Nanobody variants against a bacterial nucleotidyltransferase

Target, a bacterial nucleotidyltransferase: MFGLDDKEIQAIKVVLNSNNITKSIVFGSRAKGNYKKSSDVDIAIIGNERKIAYQLNEEGNLPYFFDIINLQKITNKNLLAHIDRVGKEI

Starting nanobody, numbered sequentially rather than by an antibody scheme: EVQLVESGGGVVQPGGSLRLSCAASGFDHIIKYTYWYRQAAGIERELIASIVLRVLREYVDSVKGRFTISRDNSENTMYLQMNSLRAEDTGLYYCARRDALQGDLGLQPPAENLYWGQGTLVTVSS

This is the structural model for those sequences.
Amino acid sequence: MFGLDDKEIQAIKVVLNSNNITKSIVFGSRAKGNYKKSSDVDIAIIGNERKIAYQLNEEGNLPYFFDIINLQKITNKNLLAHIDRVGKEI
Amino acid sequence: EVQLVESGGGVVQPGGSLRLSCAASGFDHIIKYTYWYRQAAGIERELIASIVLRVLREYVDSVKGRFTISRDNSENTMYLQMNSLRAEDTGLYYCARRDALQGDLGLQPPAENLYWGQGTLVTVSS
């Protein structure tokens, strides 16, 4: 799912759950299904996006760049419409 | 002008089903947060279900597994599917929306920060 295997998805969920992040949405190419192997993993969360980004990118062992944004802080209408159209819960 | 109009309420027997609708107009952008509340006689409105965009759904324990919040692809109509209805579900049901382009007030903002409909009555009785 999202072009990630089950182990990779579970690793992401462990980071989210250990930080009490219960609301998370994958968006971008991996939600649309037009990703490439090297595509970023774009995730909108309700919570501390800086901490999650650090744990996934710097402390994690997954071979992806994670672009983590805070859904509560988004004001850009086009980004909100994109996430609404293609976003999927992880 | 922002308006929300609920419909679909009525009288139903215990164990029955109803589908509530909320028609929205006057919004000029995507709304992040949409809610259903209910109010039984003599008590304050209580949040029962929420949806973030079309993706993330949350329910209070008393309705979880029986009620489903959803929104159509046009963004203008929200629904609450209510199954396995009980007498305790009787009340006035309101939809509400929050304008997410302002600063965020959390997942359950104060009532003054919401746009409200007038409510639709659901009566569950044998």

All structures and binding outcomes here are predictions, with no experimental measurement behind them.

1. K32R, in CDR1, leaves predicted affinity about level with the starting design, which remains the parent. The lysine hydrogen-bonds to the backbone of target L71, Q72 and I74 and rests against target L80. Arginine, also a long hydrogen-bond donor, keeps all of this except the bond to Q72, which may explain the even exchange. Nearby, binder I30 loses contact with target D84.

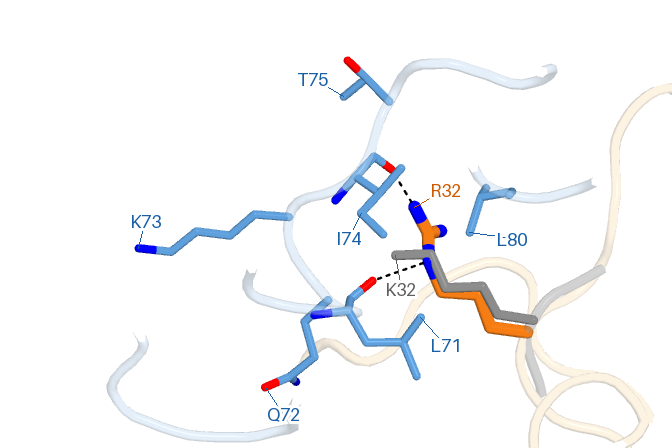
K32R, with the old side chain in gray, the new one in orange, and target residues including L71, Q72, I74 and L80 in blue. Each close-up shows one of several predicted models, with close polar atoms joined by dashes; the text counts only contacts that most of the models share.

2. H29S+K32L+D104V performs much like the parent in silico and is not kept. In CDR1, S29 gives up the histidine's contact with target K77, while L32 loses the backbone hydrogen bonds and only grazes target L80. In CDR3, V104 brushes target Q72, where the aspartate sat more closely. These contacts seem dispensable here, although the substitutions could offset one another.

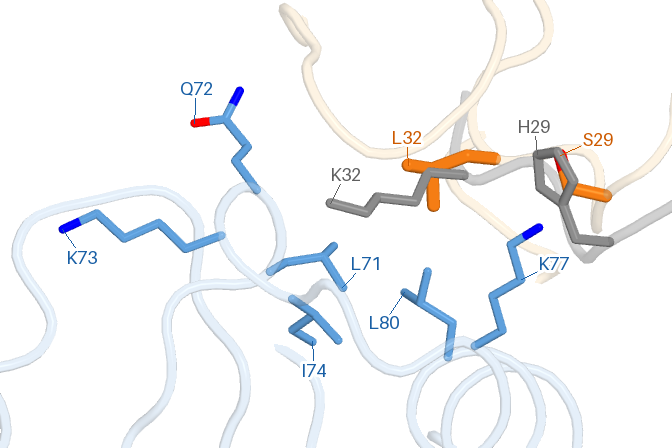
K32L and H29S beside target L71, Q72, I74, K77 and L80.

3. With L56E+D104S+L107Y, predicted affinity is far lower. In the parent, CDR2 residue L56 lies against target K23, I25 and E89, and CDR3 residues D104 and L107 meet target Q72 and K23, respectively. The variant cannot be placed reliably on the target. A carboxylate next to hydrophobic I25 and acidic E89 is a plausible cause, but this design does not isolate it.

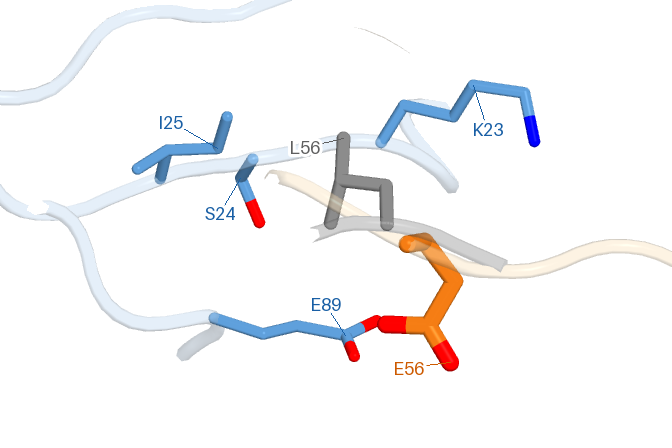
L56E, overlaid on the parent's pose, near target K23, S24, I25 and E89.

4. Y33L+E58A+L107D makes no clear difference to predicted affinity, so the parent stands. In CDR2, A58 loses the glutamate's salt bridge to target K23, but D107 in CDR3 forms one in place of the leucine's packing and hydrogen-bonds to target T22. One acid may be standing in for the other. In CDR1, position 33 trades a faint contact with target Q72 for packing against target I46, and several other contacts rearrange.

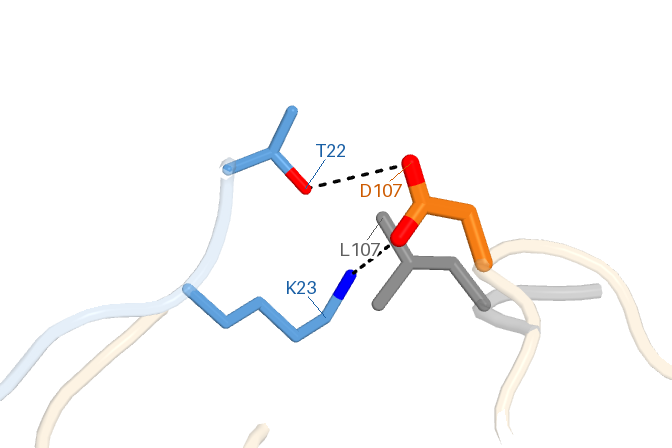
L107D near target T22 and K23, with the parent overlaid on the new pose.

5. L53H, in CDR2, underperforms the parent by a wide margin in silico. The leucine sits against I83 and D84 on a target helix, whereas the histidine variant has no dependable modelled position. A flat, polar ring is probably a poor replacement for an aliphatic side chain beside I83.

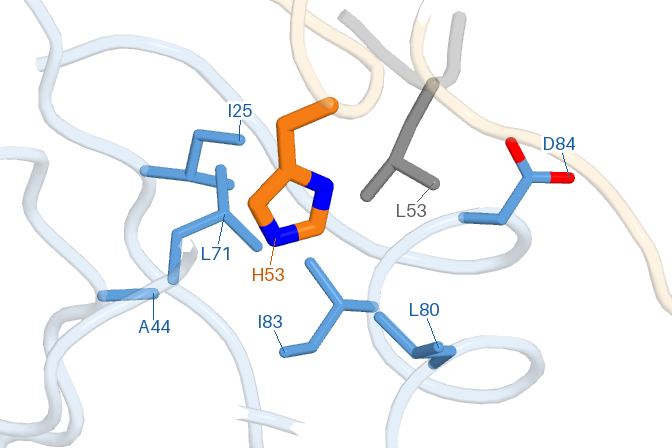
L53H, overlaid on the parent's pose, among target I25, L71, L80, I83 and D84.

6. I30E lowers predicted affinity. This CDR1 isoleucine leans on the helical target residues L80 and D84, and with glutamate the binding arrangement becomes uncertain. The likely penalty is a lost hydrophobic contact together with a negative charge brought close to D84.

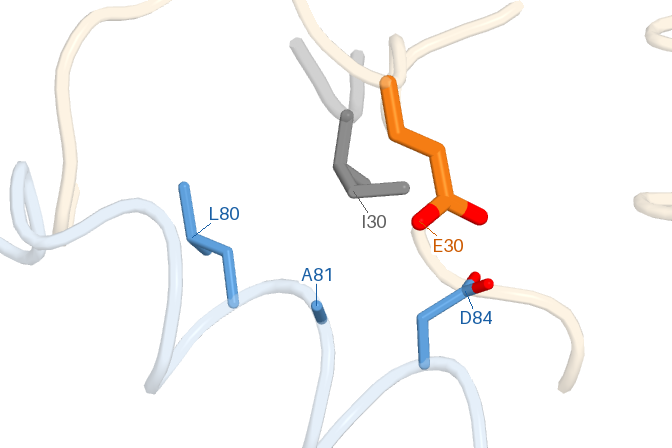
I30E, overlaid on the parent's pose, beside target L80, A81 and D84.

7. For L53V, predicted affinity is much lower than the parent's. No trustworthy complex emerges to show what becomes of the leucine's contacts with target I83 and D84. Valine is nonpolar but shorter, and it branches closer to the backbone. Taken with L53H, this suggests that the site depends on leucine's reach and shape as well as its hydrophobicity.

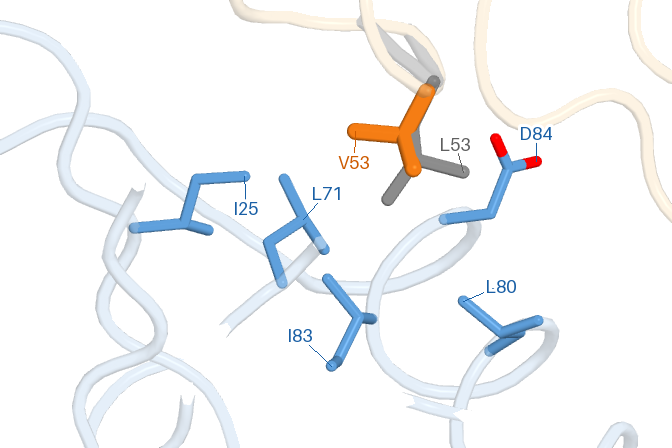
L53V among target I25, L71, L80, I83 and D84.

8. L107I, in CDR3, roughly matches the parent in silico and is not carried forward. The side chain leaves target K23 and settles against I46, another strand residue. One nonpolar contact appears to be worth about as much as the other.

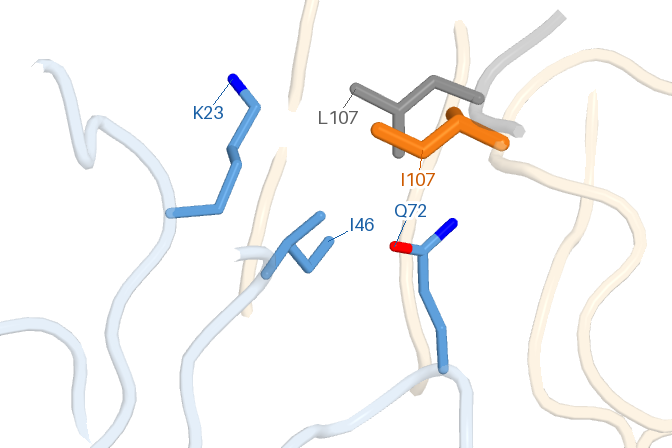
L107I with target K23, I46 and Q72.

9. I31V+K32R+R98G gives higher predicted affinity and becomes the parent. Neither position 31 in CDR1 nor position 98 in CDR3 touches the target consistently, before or after. R32 behaves as in design 1, bonding to the backbone of target L71 and I74 and lying against L80. In CDR2, R54 gains a hydrogen bond to the backbone of target R85. Because K32R alone is neutral, the benefit presumably requires at least one of the other substitutions, perhaps through loop conformation, but neither can be singled out.

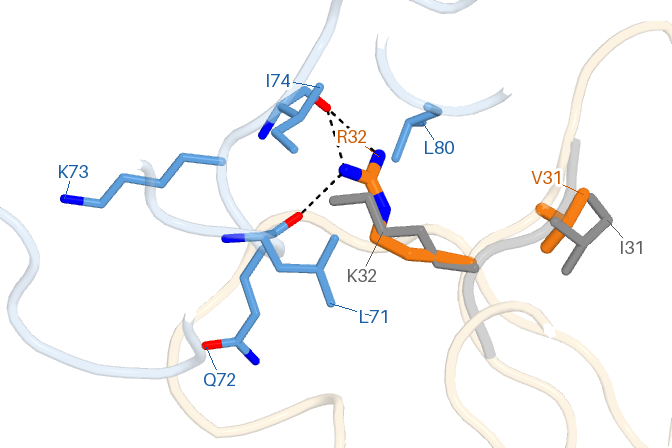
K32R and I31V near target L71, Q72, I74 and L80.

10. After D104T, predicted affinity is essentially unchanged, and the parent keeps its aspartate. Either residue at this CDR3 position only skims target Q72, so the charge probably matters little. Binder V52 loses contact with target L71 at no evident cost.

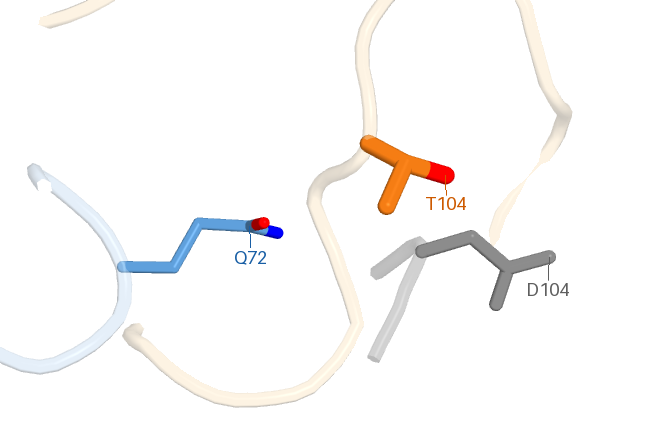
D104T beside target Q72.

11. Y33L, in CDR1, underperforms the parent in silico. The tyrosine touches target Q72 lightly, and leucine finds no lasting contact. Binder R54 loses its bond to the backbone of target R85, and binder E75 ends up near the like charge of target D84. These indirect changes may outweigh a new contact between binder I30 and target L80, while binder V52 moves from target L71 to K23. In design 4, L33 reaches target I46 with no net penalty, so its effect seems to depend on the surrounding sequence.

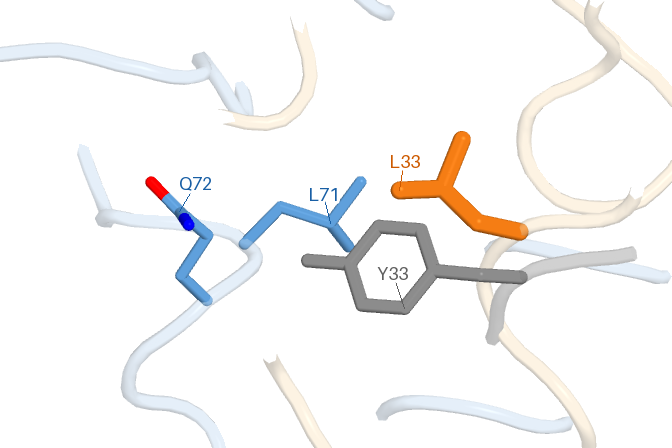
Y33L near target L71 and Q72.

12. D28E+V52D+L56H has far lower predicted affinity. In the parent, CDR1 residue D28 grazes target K77, while in CDR2, V52 meets target L71 and L56 covers target K23, I25 and E89. The variant has no reliable placement. Making both hydrophobic CDR2 residues polar is a reasonable suspect, though the three effects cannot be separated.

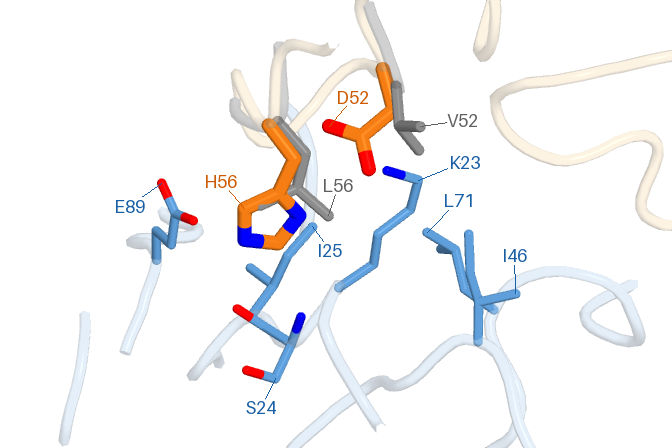
L56H and V52D, overlaid on the parent's pose, with target K23, I25, I46, L71 and E89.

13. L56R underperforms heavily in silico. The leucine's fit against target K23, I25 and E89 gives way to an unresolved binding mode. Arginine could in principle pair with E89, but it would also put a positive charge beside K23 and over I25. This single substitution supports the inference from designs 3 and 12 that position 56 needs a nonpolar side chain.

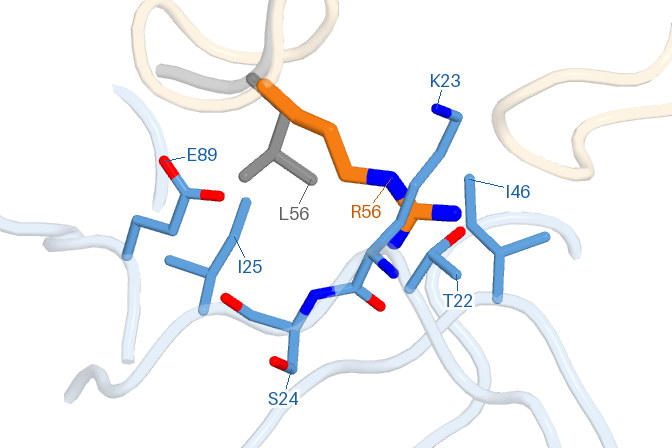
L56R, overlaid on the parent's pose, near target K23, I25, I46 and E89.

14. L56I outperforms the parent in silico and is carried forward. Isoleucine contacts the same target residues, K23, I25 and E89, so the visible differences lie elsewhere. Binder Y33 now meets target I46, binder L53 reaches target L80, and binder V52 switches from target L71 to K23. Different branching with the same hydrophobic character may let the neighboring residues seat better.

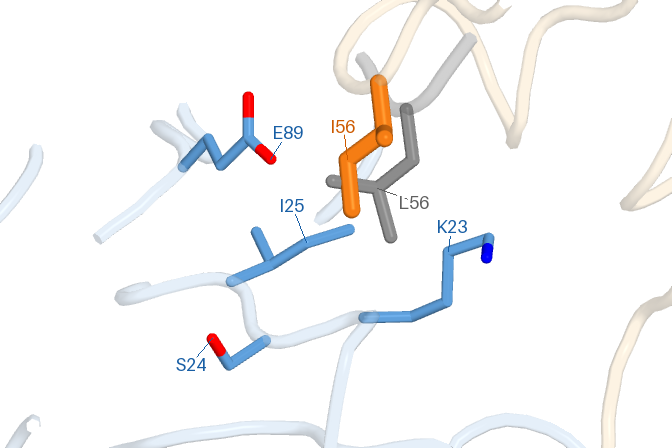
L56I against target K23, S24, I25 and E89.

15. With G103P, in CDR3, predicted affinity is higher, and this design becomes the parent. The glycine brushes target Q72, whereas proline has no persistent contact of its own. Nearby, binder L101 gains a contact with target I46. Proline restricts the backbone, so it may hold the loop in a shape that presents L101 to this hydrophobic strand residue.

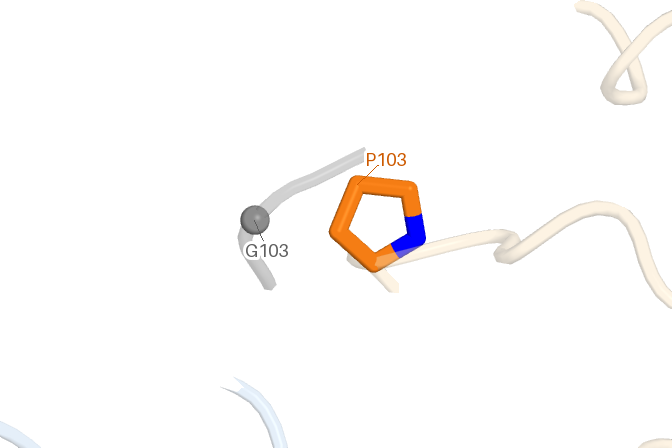
G103P, with the parent overlaid on the new pose and no target residue close enough to draw.

16. I56R makes predicted affinity far lower. Isoleucine lies across target K23, I25 and E89, and with arginine no convincing complex is modelled. The result echoes design 13 and suggests that a long, charged side chain suits this CDR2 site no better when P103 is present.

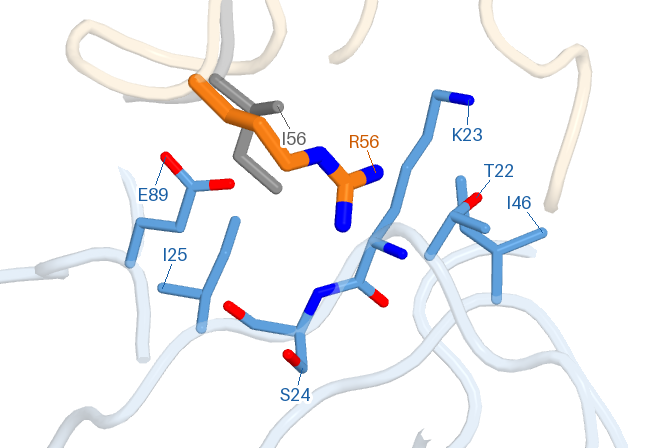
I56R, overlaid on the parent's pose, near target K23, I25, I46 and E89.

17. R32G, in CDR1, greatly underperforms the parent in silico. Arginine bonds to the backbone of target L71 and I74 and lies along target L71, Q72 and L80, and glycine retains none of this. The binder shifts: its H29 leaves target K77, and its L105 replaces L101 against target I46. Since leucine is tolerated in design 2, lost hydrogen bonds alone are an unlikely explanation. Removing the side chain altogether, or making the loop more flexible, fits the results better.

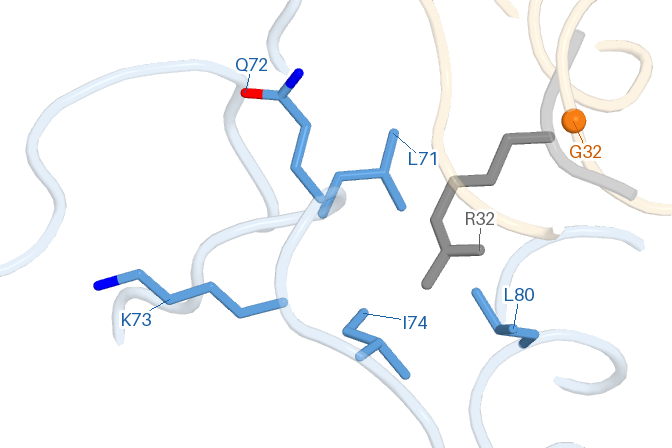
R32G beside target L71, Q72, I74 and L80.

The best design overall is design 15, which carries I31V+K32R+L56I+R98G+G103P. Its predicted affinity is far higher than the starting design's, and its interface is modelled with confidence.

Final sequence: EVQLVESGGGVVQPGGSLRLSCAASGFDHIVRYTYWYRQAAGIERELIASIVLRVIREYVDSVKGRFTISRDNSENTMYLQMNSLRAEDTGLYYCARGDALQPDLGLQPPAENLYWGQGTLVTVSS

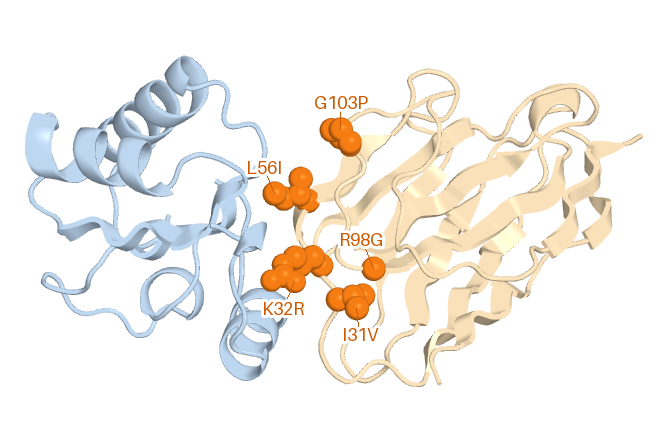
The whole final complex, with the target in pale blue, the binder in pale orange and the side chains that differ from the start as orange spheres.

The predictions favor a binder whose CDR2 lays well-fitted aliphatic side chains across the target's K23–I25 strand and the helix bearing I83 and D84. Of the residues tried, leucine does best at binder position 53, and isoleucine leads leucine at 56. Binder V52 and V55 extend this surface, meeting target K23 and the region of I25 and G87–E89, respectively. Target D84 is the polar focus, hydrogen-bonded by binder R54 and salt-bridged by framework R71. Binder R54, V55 and R71 are never substituted, so their importance is inferred from contacts alone.

In CDR1, the predictions favor hydrophobic I30 against the target helix, tyrosine at 33 against target I46 and Q72, and a substantial side chain at 32, where arginine also bonds to the target backbone. In CDR3 they favor proline at 103, with L101 reaching target I46, while positions 104 and 107 accept some variation. Binder V31 and G98 are supported only as a set with R32. An acid paired with target K23 appears workable from binder position 58 or 107.

The choices to avoid, by these predictions, are histidine or valine at binder position 53, glutamate at 30, glycine at 32 and arginine at 56. Other polar residues at 56, and aspartate at 52, are also suspect, though they are seen only alongside other substitutions.